Substitutions in an antibody Fv directed at a RapZ C-terminal domain-containing protein

Target, from Actinomycetes: MITIISFGYGHADPPAADAVYDLRPYRDPHIDPRLRHMTARDAEVQARVLATPGIEELIAAAVRDALAADRPTVIATGCTGGRHRAPVTAQTIATRLQDAGITVTLMHRDLDKPVIQR

Starting Fv: VH: EVQLVESGGGLVQPGGSLRLSCAASGFYFSIYVMNWVRQAPGKGLEWVSYISSYEGYIYYADSVKGRFTISRDNAKNSLYLQMNSLRAEDTAVYYCARPPLPGIIRPNDDNQNYWGQGTLVTVSS VL: DIVMTQSPLSLPVTPGEPASISCRSSQSLVRGDDINSLDWYLQKPGQSPQLLIYLASDRVSGVPDRFSGSGSGTDFTLKISRVEAEDVGVYYCMQGFEGSTFGQGTRLEIK

Modelled complex:
Amino acid sequence: MITIISFGYGHADPPAADAVYDLRPYRDPHIDPRLRHMTARDAEVQARVLATPGIEELIAAAVRDALAADRPTVIATGCTGGRHRAPVTAQTIATRLQDAGITVTLMHRDLDKPVIQR
Amino acid sequence: EVQLVESGGGLVQPGGSLRLSCAASGFYFSIYVMNWVRQAPGKGLEWVSYISSYEGYIYYADSVKGRFTISRDNAKNSLYLQMNSLRAEDTAVYYCARPPLPGIIRPNDDNQNYWGQGTLVTVSS
Amino acid sequence: DIVMTQSPLSLPVTPGEPASISCRSSQSLVRGDDINSLDWYLQKPGQSPQLLIYLASDRVSGVPDRFSGSGSGTDFTLKISRVEAEDVGVYYCMQGFEGSTFGQGTRLEIK
Repeated sequence: MITIISFGYGHADPPAADAVYDLRPYRDPHIDPRLRHMTARDAEVQARVLATPGIEELIAAAVRDALAADRPTVIATGCTGGRHRAPVTAQTIATRLQDAGITVTLMHRDLDKPVIQR
Repeated sequence: EVQLVESGGGLVQPGGSLRLSCAASGFYFSIYVMNWVRQAPGKGLEWVSYISSYEGYIYYADSVKGRFTISRDNAKNSLYLQMNSLRAEDTAVYYCARPPLPGIIRPNDDNQNYWGQGTLVTVSS
Repeated sequence: DIVMTQSPLSLPVTPGEPASISCRSSQSLVRGDDINSLDWYLQKPGQSPQLLIYLASDRVSGVPDRFSGSGSGTDFTLKISRVEAEDVGVYYCMQGFEGSTFGQGTRLEIK
């Protein structure tokens, strides 16, 4: 069983986890004003995040590591606001693990919180 | 054990072509971005090209753009550099390299950078 | 391409003493989250390059803690708190913000 928690560094410290995948090194969709008030629930945000150079490789590494785990594992994905990069990444990892027959609990800690000024 | 082994270097005349290969082993090649980097004799390092894991993003240094083509074959764990219209200033040792993936934080992380031994390309009349 | 300028280009050091290498970029390397796309490499004599520091300050696993990176925007520094004989080689900074560009290299030698 895998638990995946998305979060925003700007809201609180990272949750307790066995591994953290920090999305802040990857381009921030928040720069686009149209996406600023959208969230990971919106298909346009999902598409923009998944088209970001390097994110597919990070997701693939997280999935590979989770599939190799031999005990219950908690992983966390983080970005500044917890509304775009981290929850899209967490959902994509969860979907791939579920497709591989893994039981996944997915939680988005900060998805519904206010936009963080940058 | 992670290994990167370049091949295909040699002597070629200006205007000629060469194709470099890099054989990867000891890791899941298909999930990593890959680089070509070169070093002219007695000179510093020069980045040449970058390719994402699924060829979705490809970048070239201005000095090689339009003449060099990076590609990969994930089924064969191989990285390639097709070099056309070669010039004397392309003379260098060519390395393939695997950069680490940014943002992975866990105990005993082995997400490291690896380089091959390099293959020499000499462009001379 | 972004130009990377290192100083000094030659750095003789007495063993046990500190060393400092500067790197300046022609434009800011900061992404939207104050993350700087600046890496430091060491090429020891007769060897392929090895990565020491990425994202300006993150040490690669297995790199001794006497190596540290700092800086932001256009000005970056690599420090070695106590130089050892095994630290001899050429140090390169590299920007990963847009494409990649190496600095000219700094040759560290034991005097």

The site combined a helical face of the target (Glu56 to Asp65), the loop leading into it (Pro53), and a strand and loop running from Val20 to Asp28. The heavy chain (HC) covered the helix and reached the strand with CDR-H3, while the light chain (LC) lay near Arg24, Pro25 and Arg27. Numbering is sequential along each chain, and residues without HC or LC belong to the target. All structures and binding outcomes were predicted from models, and none was measured. Each variant was compared with the parent sequence, the best design up to that point.

The first variant was HC Tyr54Leu, in CDR-H2, where the tyrosine rested against Glu56. Per the prediction, the substitution appeared neutral, and it was not kept. Leucine also lay against Glu56, suggesting that this contact did not need an aromatic ring.

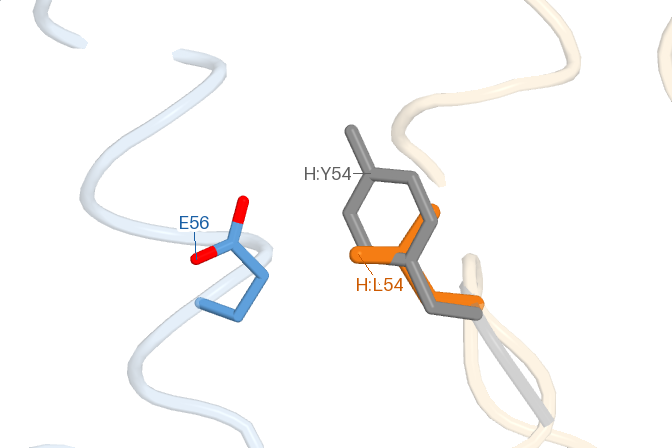
HC Tyr54Leu beside Glu56, with the old side chain in gray, the new one in orange and target residues in blue. Throughout, dashed lines are the polar contacts of just the one model drawn; the description keeps to bonds found in a majority of the models.

HC Ile31Asn replaced a CDR-H1 residue that sat on Ala60, Ala61 and Arg64. Predicted binding worsened, and isoleucine stayed. Asparagine touched only Ala60, although HC Tyr32 gained a hydrogen bond to Arg64. A polar amide was probably a poor cover for a patch of alanine methyl groups.

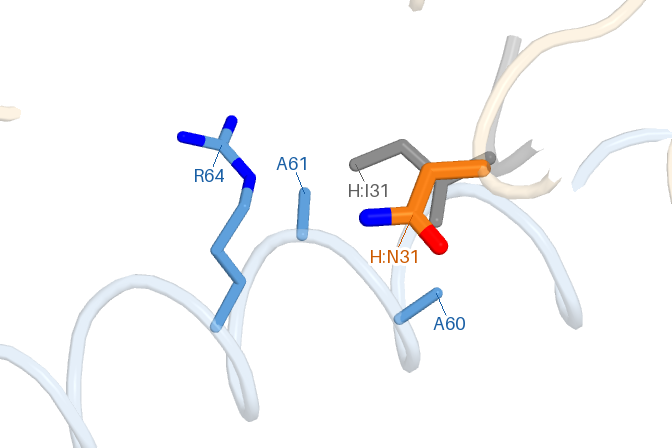
HC Ile31Asn with Ala60, Ala61 and Arg64.

HC Ser52His enlarged a CDR-H2 residue that only grazed Glu57. Introducing it left the computed affinity about the same, so the parent sequence stood. Histidine contacted Pro53 and Glu57 and hydrogen-bonded to the latter. These added contacts did not explain the flat result.

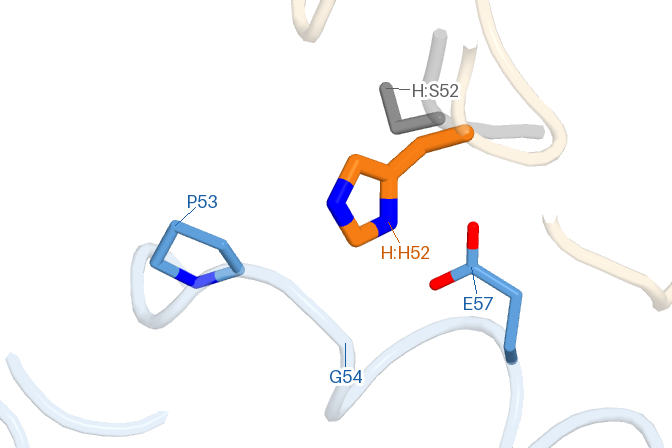
HC Ser52His with Pro53, Gly54 and Glu57.

HC Gly103Pro was combined with LC Leu55Phe. The glycine, in CDR-H3, made a main-chain hydrogen bond with Asp22, and the leucine, in CDR-L2, leaned on Pro25. The pair greatly weakened predicted binding and was dropped. No reliable bound structure emerged. Proline lacks an amide hydrogen and restricts the backbone, so it may have disrupted the pairing with Asp22, but the two effects could not be separated.

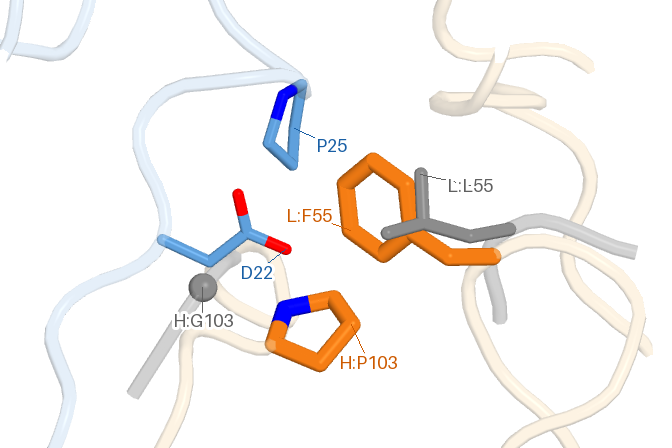
HC Gly103Pro and LC Leu55Phe, overlaid on the parent pose, with Asp22 and Pro25.

Another variant paired HC Ile31Phe, on the Ala60, Ala61 and Arg64 patch, with LC Asp33Gly. That CDR-L1 aspartate touched Arg24, hydrogen-bonded to Thr80 and formed a salt bridge with Arg85, though it lay near the like-charged Asp28. For this variant, the modelled strength of binding shrank sharply, and neither change was kept. The Fv could not be placed with confidence. Crowding at the helix, loss of the aspartate's polar contacts, or both could have been responsible.

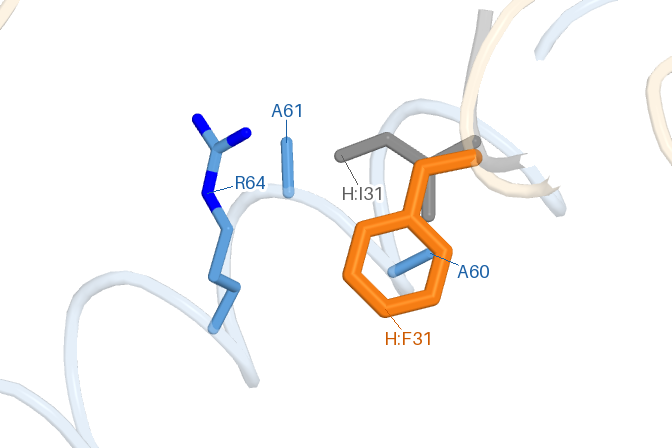
HC Ile31Phe with Ala60, Ala61 and Arg64.

LC Arg31Asp reversed a CDR-L1 charge that sat close to the target's Arg27. According to the model, it boosted binding, and the variant became the parent sequence. The aspartate lay against the target's Ile31. LC Phe97 now met Arg27 and HC Leu101 met Leu58, while HC Tyr57 lost its hold on Ala51. Relief of the repulsion between the arginines was the likeliest reason for the gain.

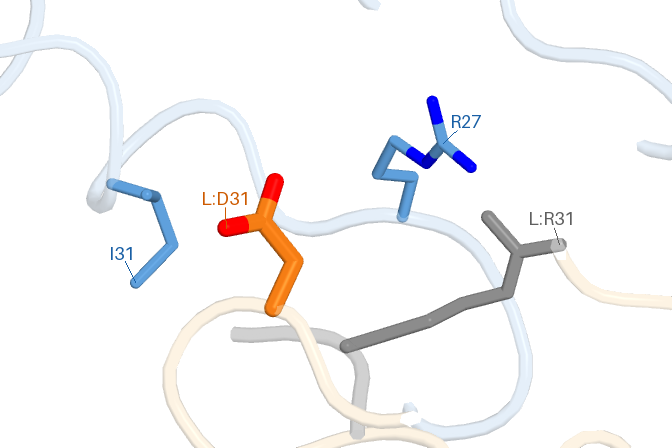
LC Arg31Asp with the target's Arg27 and Ile31, the earlier binder overlaid on the new pose.

HC Ile31Glu put an acid in place of the isoleucine covering Ala60, Ala61 and Arg64. Binding was predicted to worsen, and the substitution was set aside. Glutamate touched Ala60 and formed a salt bridge with Arg64, but the parent's bridge from HC Asp110 to Arg64 disappeared, as did the contact between HC Leu101 and Leu58. The new ion pair apparently just replaced an existing one, at the cost of nonpolar cover.

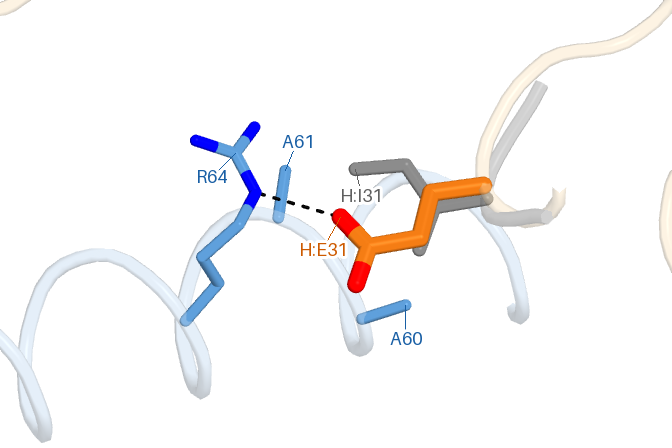
HC Ile31Glu with Ala60, Ala61 and Arg64.

HC Ile104Phe altered the CDR-H3 residue nestled against Tyr21 and Leu58. Introducing it greatly decreased the predicted affinity, so isoleucine remained. Phenylalanine only brushed Val20 and Tyr21, and the HC Asp110 bridge to Arg64 was lost. The ring probably could not fit the space between strand and helix.

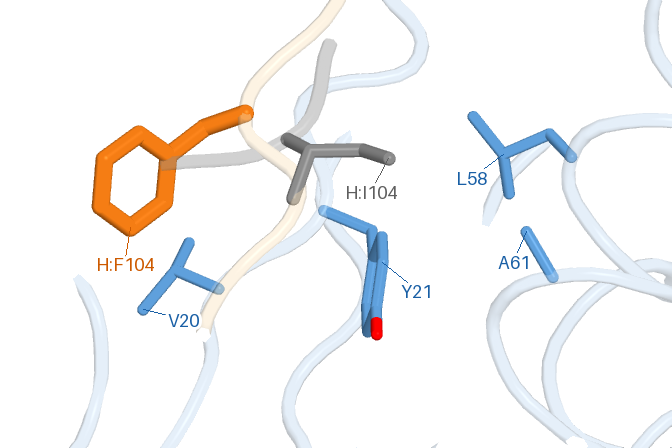
HC Ile104Phe with Val20, Tyr21, Leu58 and Ala61.

HC Ile31Trp, again at the alanine patch beside Arg64, came with LC Phe97Glu, which replaced a CDR-L3 ring lying on Arg27. Together they severely weakened computed binding and were discarded. Tryptophan reached only Arg64, and glutamate scarcely met Arg27 despite its opposite charge. Contacts around Pro53 rearranged, and HC Leu101 left Leu58. Both positions lost packing, so neither could be blamed alone.

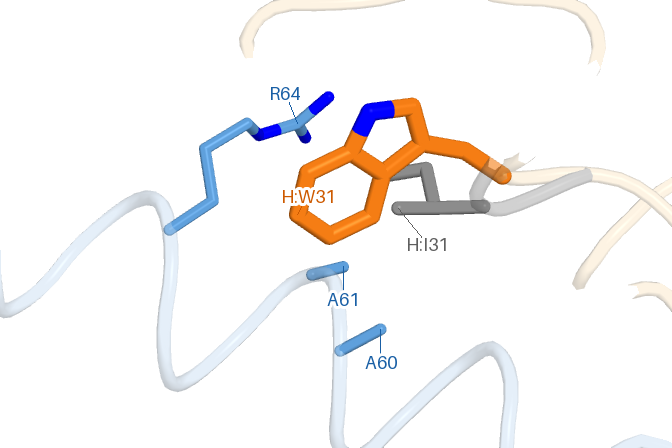
HC Ile31Trp with Ala60, Ala61 and Arg64.

HC Ser53Ile changed a CDR-H2 serine that sat against Glu57 and hydrogen-bonded to it through both backbone and side chain. The expected strength of binding fell steeply, and serine was retained. The modelling gave no trustworthy complex. Isoleucine likely deprived the carboxylate of a hydroxyl partner while pushing nonpolar bulk against it.

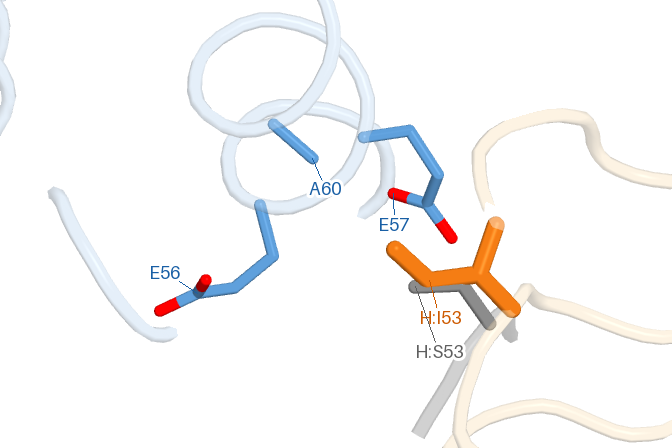
HC Ser53Ile with Glu56, Glu57 and Ala60.

HC Tyr54Leu was then combined with LC Phe97Leu. In this parent the tyrosine only skimmed Glu56 and Ala60, and the phenylalanine rested on Arg27. Per the prediction, the pair appeared neutral, and it was not adopted. HC Leu54 contacted Glu56, LC Leu97 made no lasting contact, and HC Tyr57 regained a hydrogen bond to the Ala51 backbone. Neither ring seemed essential, although offsetting effects were possible.

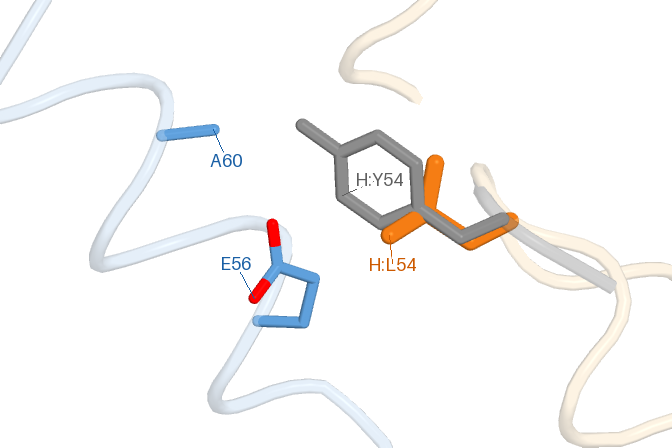
HC Tyr54Leu with Glu56 and Ala60.

LC Leu55Val shortened the side chain that leaned on Pro25. Modelled binding held, and the parent sequence was unchanged. Valine no longer reliably reached the target. The contact was probably dispensable, perhaps because HC Pro102 and LC Ile35 also covered Pro25.

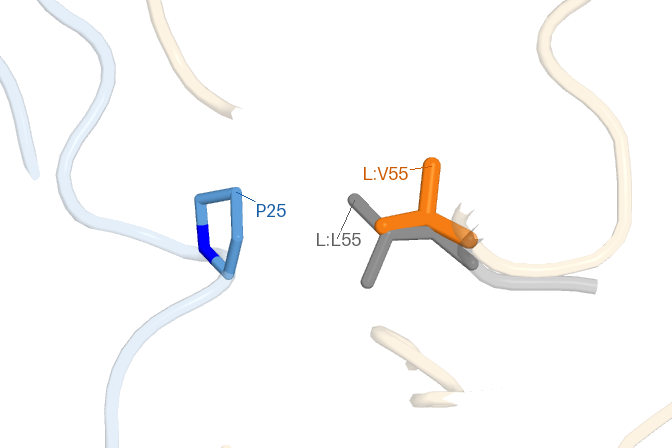
LC Leu55Val with Pro25.

HC Val33Met and HC Tyr57Leu were made together. The valine, in CDR-H1, touched Glu57, and the tyrosine, in CDR-H2, touched Pro53. Introducing the pair increased the predicted affinity, and both entered the parent sequence. Methionine kept the Glu57 contact, leucine lay on Ala51 as well as Pro53, and HC Tyr59 also reached Pro53, while HC Ile31 slipped off Ala61. A better nonpolar fit around Pro53 may have helped, but neither substitution was tested alone.

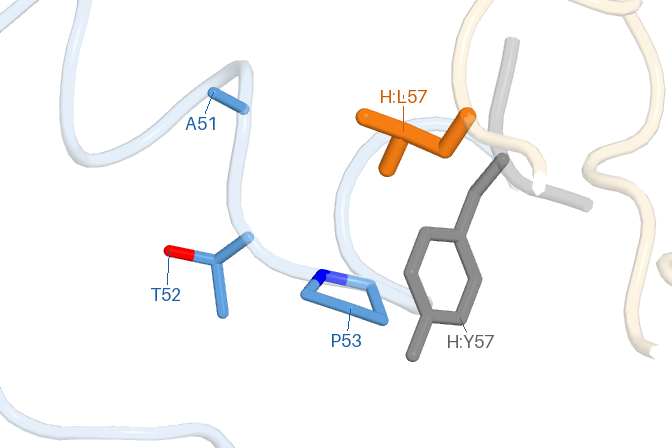
HC Tyr57Leu with Ala51, Thr52 and Pro53.

HC Pro102Lys replaced a CDR-H3 proline that lay against Pro25 and Tyr26 and hydrogen-bonded to Tyr26 through its backbone. It weakened computed binding and was not carried forward. Lysine kept the hydrogen bond and the Pro25 contact but no longer packed against Tyr26, and HC Tyr32 lost its bond to Arg64. Proline likely supplied both a compact nonpolar surface and a stiffer loop.

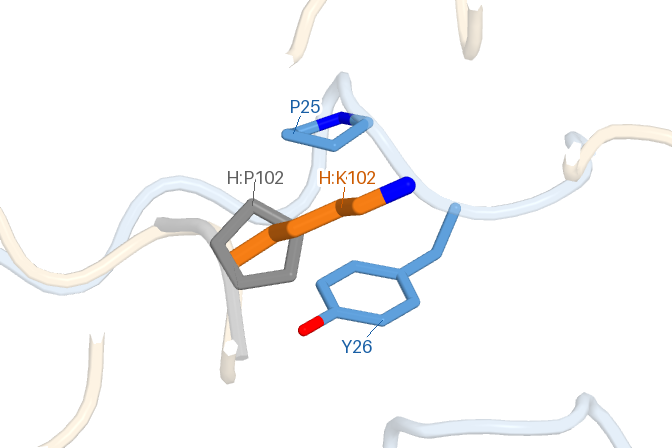
HC Pro102Lys with Pro25 and Tyr26.

HC Gly103Ala added a methyl group to the residue whose backbone paired with Asp22. For this variant, the predicted strength of binding dropped sharply, and glycine stayed. The Fv shifted, and alanine met Pro25 and Tyr26 instead of bonding to Asp22. CDR-H2 gained hydrogen bonds to Glu56, but HC Leu101 left Leu58 and HC Tyr59 left Pro53. Consistent with the proline variant, this position seemed to need glycine's small size or backbone freedom.

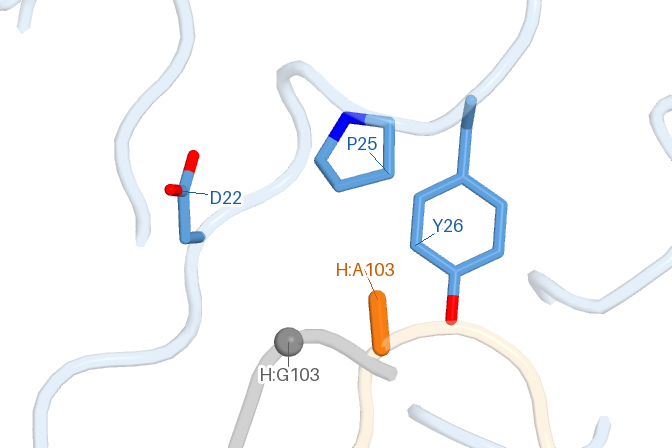
HC Gly103Ala with Asp22, Pro25 and Tyr26.

HC Ile104Trp placed an indole where isoleucine met Tyr21 and Leu58. According to the model, it badly compromised binding, and it was not kept. Tryptophan touched Tyr21 but not Leu58, and neighboring HC Ile105 lost its main-chain hydrogen bond with Val20. As with phenylalanine, the ring was probably too bulky, here enough to pull the loop from the strand.

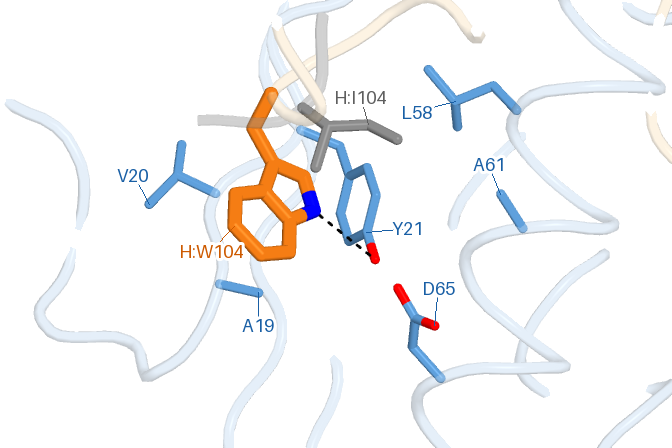
HC Ile104Trp with Val20, Tyr21, Leu58 and nearby target residues.

The best design carried LC Arg31Asp, HC Val33Met and HC Tyr57Leu. It was predicted to bind far better than the starting Fv, with a confidently modelled interface.

Final Fv: VH: EVQLVESGGGLVQPGGSLRLSCAASGFYFSIYMMNWVRQAPGKGLEWVSYISSYEGLIYYADSVKGRFTISRDNAKNSLYLQMNSLRAEDTAVYYCARPPLPGIIRPNDDNQNYWGQGTLVTVSS VL: DIVMTQSPLSLPVTPGEPASISCRSSQSLVDGDDINSLDWYLQKPGQSPQLLIYLASDRVSGVPDRFSGSGSGTDFTLKISRVEAEDVGVYYCMQGFEGSTFGQGTRLEIK

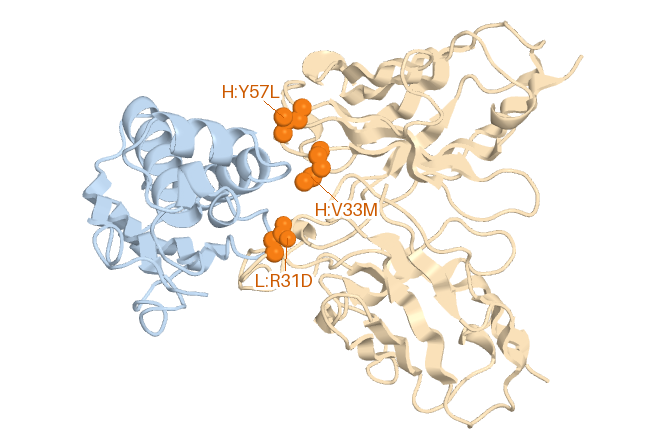
The final complex, with the target in pale blue, the Fv in pale orange and the side chains that differ from the start as orange spheres.

Overall, the predictions favored a CDR-H3 fitted closely to the target's strand and loop: HC Pro102 against Pro25 and Tyr26, HC Gly103 and HC Ile105 pairing through their backbones with Asp22 and Val20, and a branched aliphatic HC Ile104 between Tyr21 and Leu58. On the helix, they favored the small hydroxyl side chain of HC Ser53 at Glu57 and a moderately sized nonpolar HC Ile31 at Ala60 and Arg64. HC Met33 and HC Leu57 were favored as a pair, covering Glu57, Ala51 and Pro53. Near Arg27 an acid was preferred at LC 31, and in the final model both it and LC Glu98 formed salt bridges with that arginine.

HC 52, HC 54 and LC 55 tolerated the single substitutions tried, without predicted gain. The predictions argued against a positive charge at LC 31, polar residues at HC 31, nonpolar bulk at HC 53, lysine at HC 102, a side chain at HC 103 and aromatic rings at HC 104.